The target was a DNA-binding transcriptional regulator of the MarR family from Pseudorhizobium flavum, and the binder was a nanobody, numbered here sequentially along its chain.

Target sequence: MPDDVRISGPVMLVLSALGATRNGICGNEILLTTGLDSGSLDPVLTQLERDGWVESDWEDIDPSELERPKRRLYALSDLGRSKTEQLLANLFQFAG

Starting nanobody: EVQLVESGGGLVQPGGSLRLSCVGSGRTSGILIVGWYRQAPGQEPEFLARIFVIGTTQYADSVKGRFTISRDLAKSTVYLQMDYLKPEDTAVYYCNAAIFGDDEGAWGQGTQVTVSS

Co-folded model of the target and the binder:
Amino acid sequence: MPDDVRISGPVMLVLSALGATRNGICGNEILLTTGLDSGSLDPVLTQLERDGWVESDWEDIDPSELERPKRRLYALSDLGRSKTEQLLANLFQFAG
Amino acid sequence: EVQLVESGGGLVQPGGSLRLSCVGSGRTSGILIVGWYRQAPGQEPEFLARIFVIGTTQYADSVKGRFTISRDLAKSTVYLQMDYLKPEDTAVYYCNAAIFGDDEGAWGQGTQVTVSS
Repeated sequence: MPDDVRISGPVMLVLSALGATRNGICGNEILLTTGLDSGSLDPVLTQLERDGWVESDWEDIDPSELERPKRRLYALSDLGRSKTEQLLANLFQFAG
Repeated sequence: EVQLVESGGGLVQPGGSLRLSCVGSGRTSGILIVGWYRQAPGQEPEFLARIFVIGTTQYADSVKGRFTISRDLAKSTVYLQMDYLKPEDTAVYYCNAAIFGDDEGAWGQGTQVTVSS
């Protein structure tokens, strides 16, 4: 049974955006960083969450203090970070 | 422990071209994204272009069609080709690397670009 995430260009872009920080980031920030549209981003996040590479949750902040709705934040799980590191070892050539 | 050094800045006439270089050294294997930014005196920093580890590029609308980001992996170098330069392109130009597992990333010290007759 194939248990691995299918690795595509959009998947690698999303993993790069999430891998650049340990903090959660919202979907809008992922769109801005990657240049993907929501039609491309939503399936990637769904796949990554389903396979346990990405976790998400609502901001833990009082909305009345923020003057805006809570945002959904996404981050790499420990599994996702491990898998991303593996993928980078196979791709990255920017070394001195 | 990634170090970035920019070079290639200088004085150029309007309509001219420059190519900036960003040379990386140290533990560069974790670099996810390399980007170019600029800051003019009294202005907020401005994103210009970025290149992802997989080779995909993205540009700010303000520079599309004039600026091109590229890389030479064998030299650990990312370039910014800047064509048809205008006086409003005058700024200090910085490269930045977003690094897997390192929330601070890395910034170069900057290189001055001055577009003036």

The site on the target was mostly helical. It comprised a stretch from G9 to A20, the loop from T21 to N23, a patch from L32 to G35, and a helical face from R81 to F92 bearing L88 and L91. All structures and outcomes were computed, and none was measured in the laboratory. Each variant was compared with the working design, the best obtained up to that point.

The replacement A98K, in CDR3, was predicted to be tolerated. Alanine had only grazed target A20, whereas the longer lysine packed against it. The added contact brought no evident benefit, and the working design was unchanged.

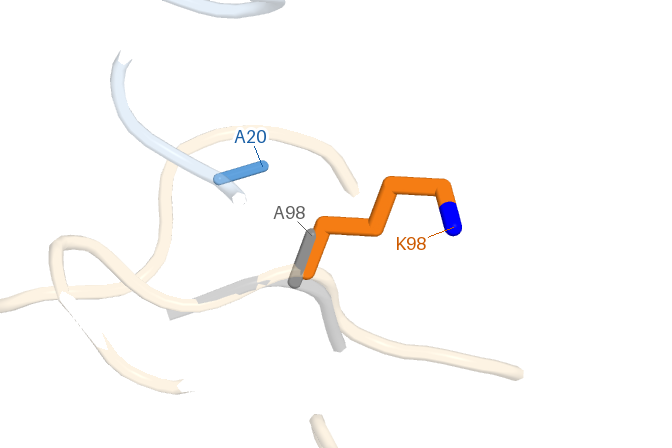
Binder A98K beside target A20, with the old side chain in gray, the new one in orange and target residues in blue. The close-ups each come from a single predicted structure, whose polar contacts are dashed; the text follows the consensus of the predictions, so the two can differ.

I99V, at the next position, ranked about the same and was not retained. Both side chains merely brushed target G19 and A20, so the methyl group removed probably contributed little.

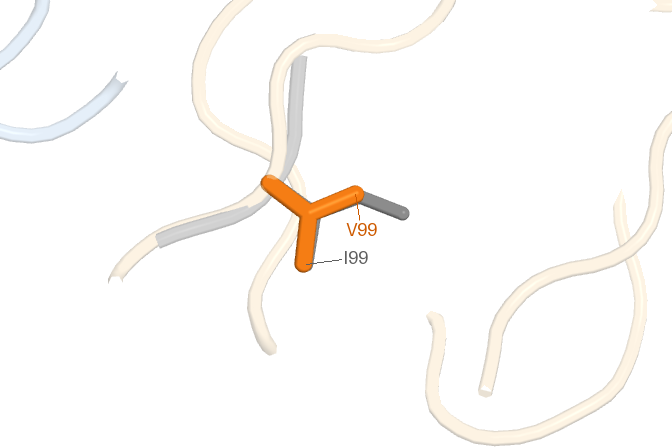
Binder I99V, with no target residue close enough to be drawn.

The pair L32F/F100I produced a large predicted loss. Binder L32, in CDR1, had packed against target S16, G19, A20 and L88, and F100, in CDR3, against target G19, R81, T84, E85 and L88. The variant could not be placed reliably on the target, and this comparison alone could not assign the loss to either replacement.

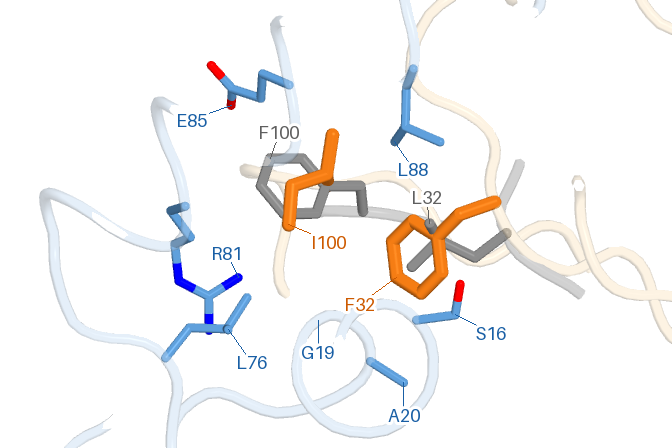
Binder L32F/F100I with target S16, G19, A20, R81, E85 and L88.

With R50L, in CDR2, predicted affinity decreased. Arginine had donated a hydrogen bond to the backbone of target T33, a residue that the shorter, nonpolar leucine scarcely reached. Binder Q58 gained a bond to the backbone of target G35, but binder V53 lost its packing on target L88. The arginine bond appeared to be worth keeping.

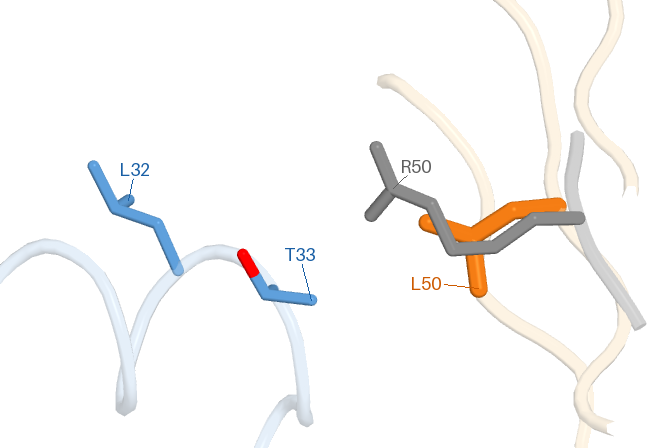
Binder R50L with target L32 and T33.

L32F alone was predicted to be severely damaging, and gave no dependable model of the complex. Leucine had lain against the small target residues S16, G19 and A20, close to the helix backbone, where a rigid aromatic ring may not have fitted. This replacement was sufficient to account for the loss with L32F/F100I, leaving the effect of F100I unknown.

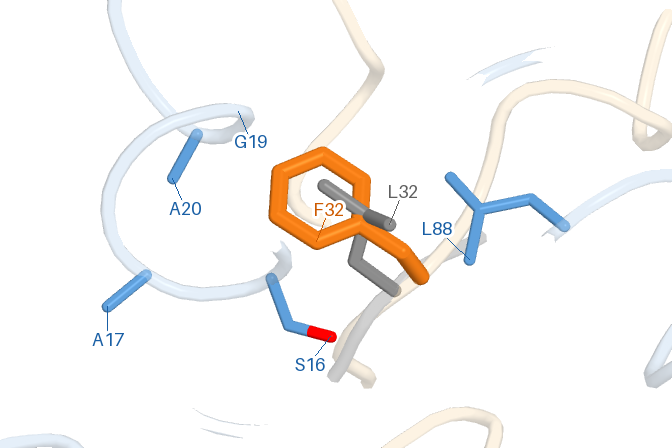
Binder L32F with target S16, A17, G19, A20 and L88.

I31E/F100Y ranked far worse, also without a reliable binding mode. The first replacement put a charge where isoleucine had lightly touched target F92, and the second added a hydroxyl to a ring packed between target G19 and the R81 to L88 face. Either could have been unfavorable in such surroundings, but their effects were not separated.

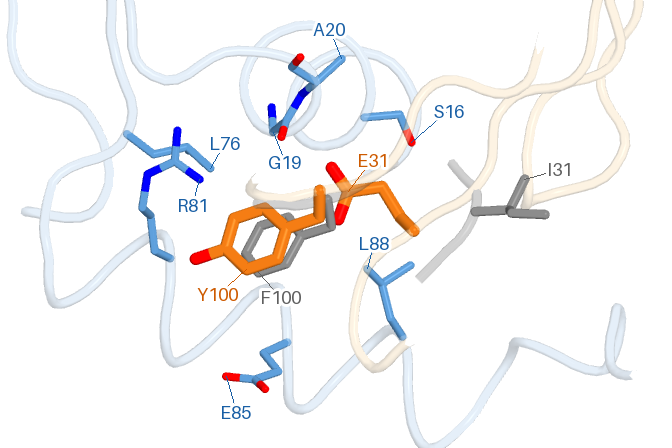
Binder I31E/F100Y, laid onto the earlier design's pose, with target S16, G19, A20, R81, E85 and L88.

F100L gave a predicted gain and entered the working design. Leucine packed against the same target residues as phenylalanine, namely G19, R81, T84, E85 and L88, while binder L32 lost its packing on target A20. The contacts therefore did not explain the gain, although the smaller, more flexible side chain may have settled more easily between the helices.

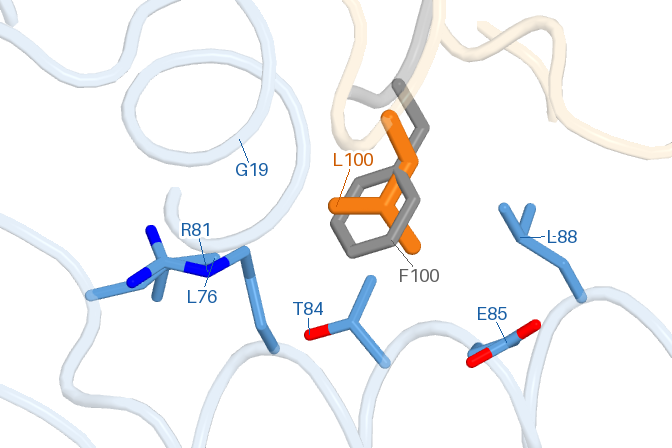
Binder F100L with target G19, R81, T84, E85 and L88.

Predicted affinity was lower for Q58H/L100F. Histidine, in CDR2, kept the hydrogen bond from glutamine to the backbone of target L32 and added packing on target G35. Phenylalanine had the same partners as leucine, binder L32 regained target A20, and binder R50 gained a bond to the backbone of target L32. The loss despite these additions was consistent with undoing F100L, though the histidine's share was unknown.

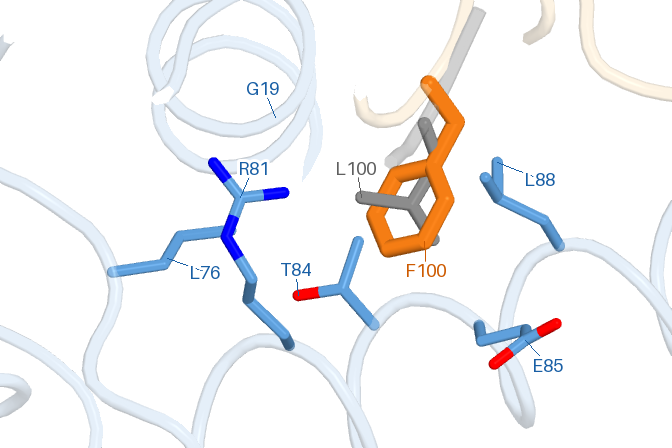
Binder L100F with target G19, R81, T84, E85 and L88.

I54P, in CDR2, was predicted to be highly damaging. Isoleucine had covered target G9, M12 and L13, of which proline retained only M12. Packing of binder S29 on target F92 and of binder V53 on target L91 also disappeared. Proline probably both removed hydrophobic surface and constrained the loop.

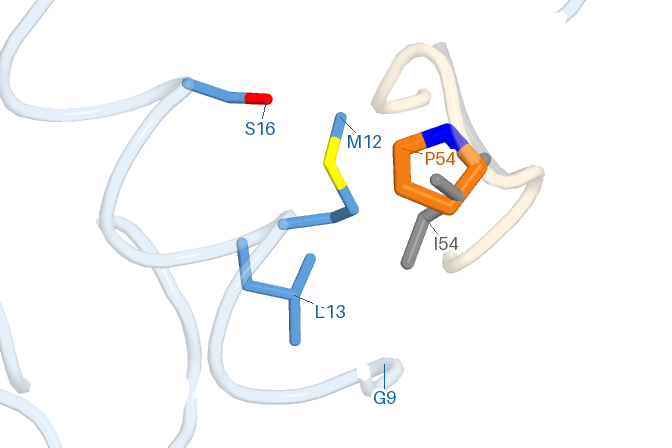
Binder I54P with target G9, M12, L13 and S16.

Predicted affinity fell sharply with F52I. This CDR2 phenylalanine had bridged target L13 and S16 on one side and T33 and T34 on the other. Isoleucine packed only on L13, and binder I33 lost its contact with target S16. Hydrophobic character alone was apparently insufficient without the breadth of the ring.

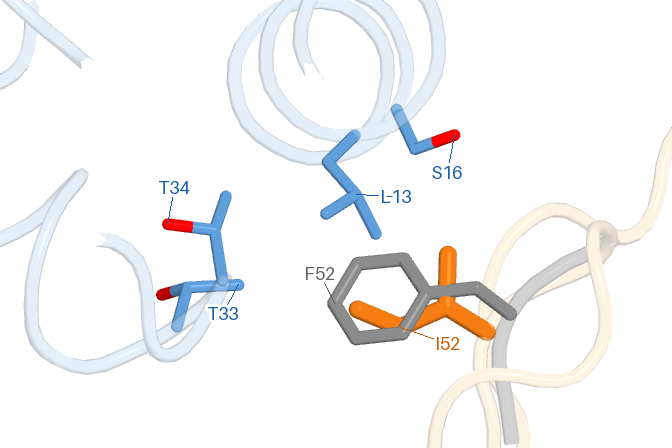
Binder F52I with target L13, S16, T33 and T34.

T56F, further along CDR2, ranked worse. Threonine and phenylalanine both packed on target L13, so the added bulk found no new partner. The contacts offered no clear reason for the loss.

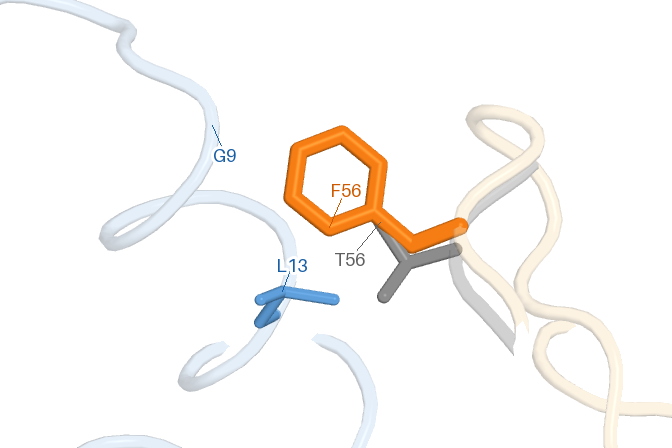
Binder T56F with target G9 and L13.

F52Q resulted in a large predicted loss, with no trustworthy placement of the nanobody. A flexible polar amide was presumably a poor substitute for the flat nonpolar surface that had spanned target L13, S16, T33 and T34.

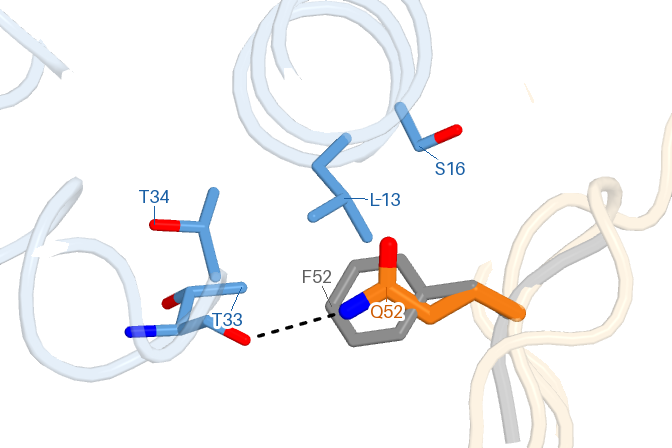
Binder F52Q with target L13, S16, T33 and T34.

For I31L/F52H, predicted affinity was much lower. Binder position 31 remained peripheral, brushing target L88 before and both L88 and F92 afterwards. Histidine packed on target L13 and T33 and hydrogen-bonded to the T33 backbone, but lost S16 and T34. The other results at position 52 made this smaller, more polar ring the likelier cause, although it was not tested alone.

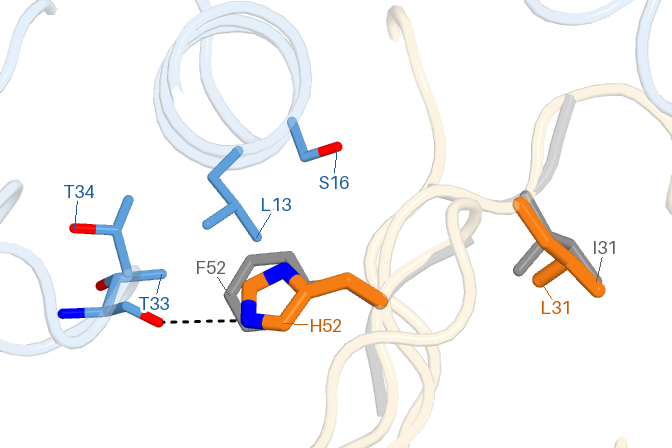
Binder F52H, from I31L/F52H, with target L13, S16, T33 and T34.

T28I/G101N was predicted to be advantageous, and both replacements were carried forward. Position 28, in CDR1, only skimmed target F92 with either side chain. In CDR3, glycine had made slight contact with target G19 and R22, whereas asparagine hydrogen-bonded to target R81 and used its own backbone to bond with R22 and with the backbone of G19. These bonds suggested that G101N was the main contributor, but no variant isolated it.

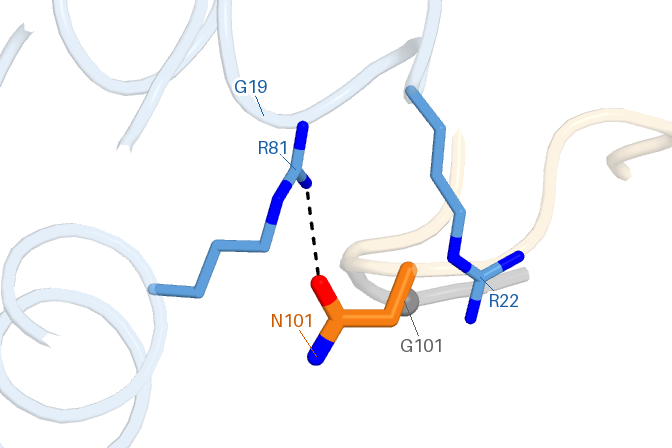
Binder G101N with target G19, R22 and R81.

R50L, applied to this new working design, ranked worse. Arginine had both packed on target T33 and bonded to its backbone, and leucine left only a faint contact. Binder Q58 shifted its hydrogen bond from the backbone of target L32 to that of T34. The same loss in two backgrounds supported a need for a long hydrogen-bond donor at position 50.

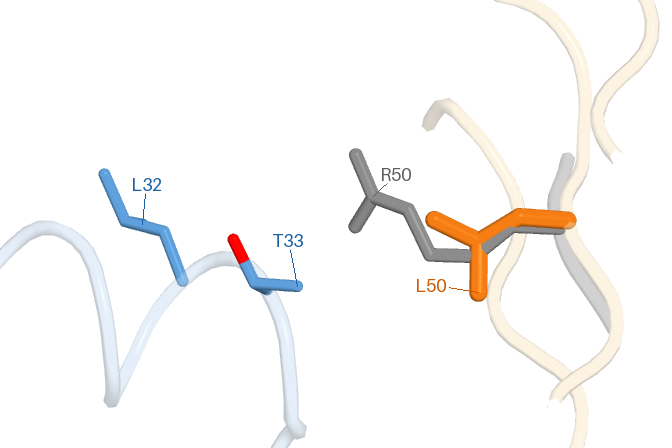
Binder R50L with target L32 and T33.

Predicted affinity decreased with I54L/Q58K. Leucine kept target M12 and reached L91, but gave up G9 and L13, while binder V53 gained packing on M12. Lysine packed on target G35 and lacked the bond to the backbone of target L32. The loss of G9 and L13 echoed I54P, although either replacement could have been responsible.

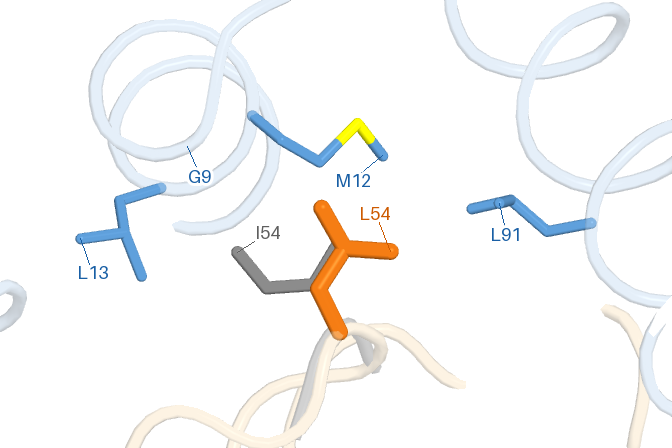
Binder I54L with target G9, M12, L13 and L91.

S29I, in CDR1, left predicted affinity essentially unchanged and was not adopted. Serine had packed on target F92, while isoleucine made no consistent contact with the target. That interaction thus seemed dispensable.

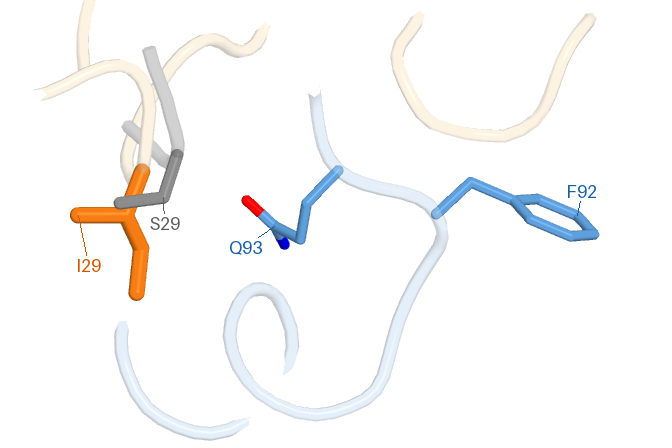
Binder S29I with target F92 and Q93.

Q58V ranked better and was incorporated into the working design. Valine gave up the hydrogen bond to the backbone of target L32 and only lightly touched target L32 through G35. Binder R50, however, gained a bond to that same backbone. The short side chain may have left room for arginine to take over, although the R50 bond had also appeared in Q58H/L100F and did not guarantee a gain.

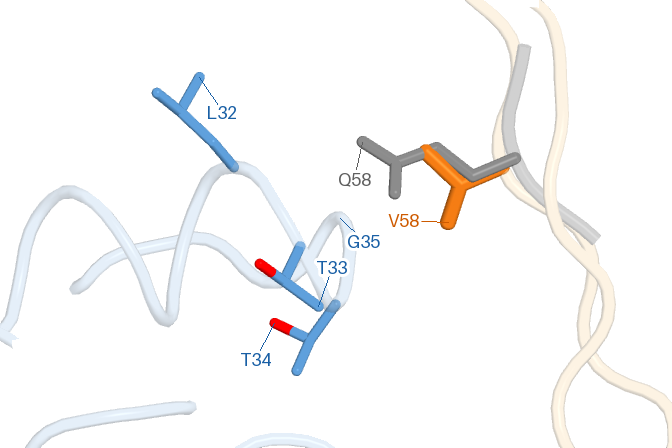
Binder Q58V with target L32, T33, T34 and G35.

The best design overall carried T28I/Q58V/F100L/G101N. It ranked far better than the starting nanobody, and its interface was predicted with confidence.

Final nanobody: EVQLVESGGGLVQPGGSLRLSCVGSGRISGILIVGWYRQAPGQEPEFLARIFVIGTTVYADSVKGRFTISRDLAKSTVYLQMDYLKPEDTAVYYCNAAILNDDEGAWGQGTQVTVSS

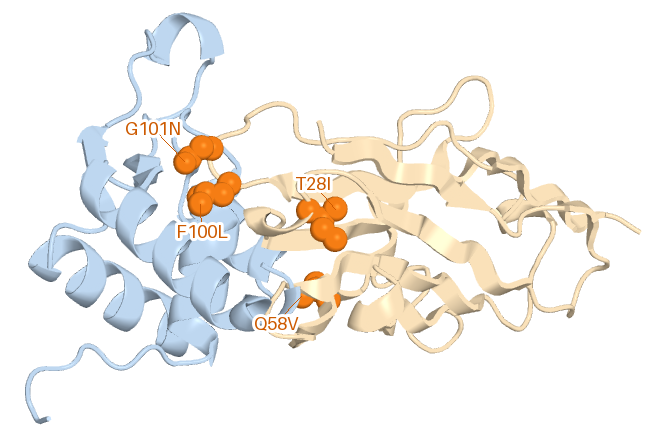
The final complex, with the target in pale blue, the binder in pale orange and side chains differing from the start as orange spheres.

Taken together, the predictions favored a closely fitted hydrophobic core. On the binder, this meant phenylalanine at 52 to span target L13, S16, T33 and T34, isoleucine at 54 over target G9, M12 and L13, and leucines at 32 and 100 against target G19 and L88. Binder I33 and V53 added packing but were never varied. Around this core, the favored design used arginine at 50 to bond to the backbone of target L32 and T33, with a compact valine beside it at 58. Asparagine at 101, introduced together with T28I, engaged target G19 and R81, and the unvaried binder D103 bonded to target T21 and R22.

The replacements tried at binder positions 29, 98 and 99 made little difference. The predictions argued against phenylalanine at 32, 56 or 100, smaller or more polar residues at 52, proline at 54, and leucine in place of R50. They favored side chains matched in size and shape to this helical surface over those that simply added bulk or contacts.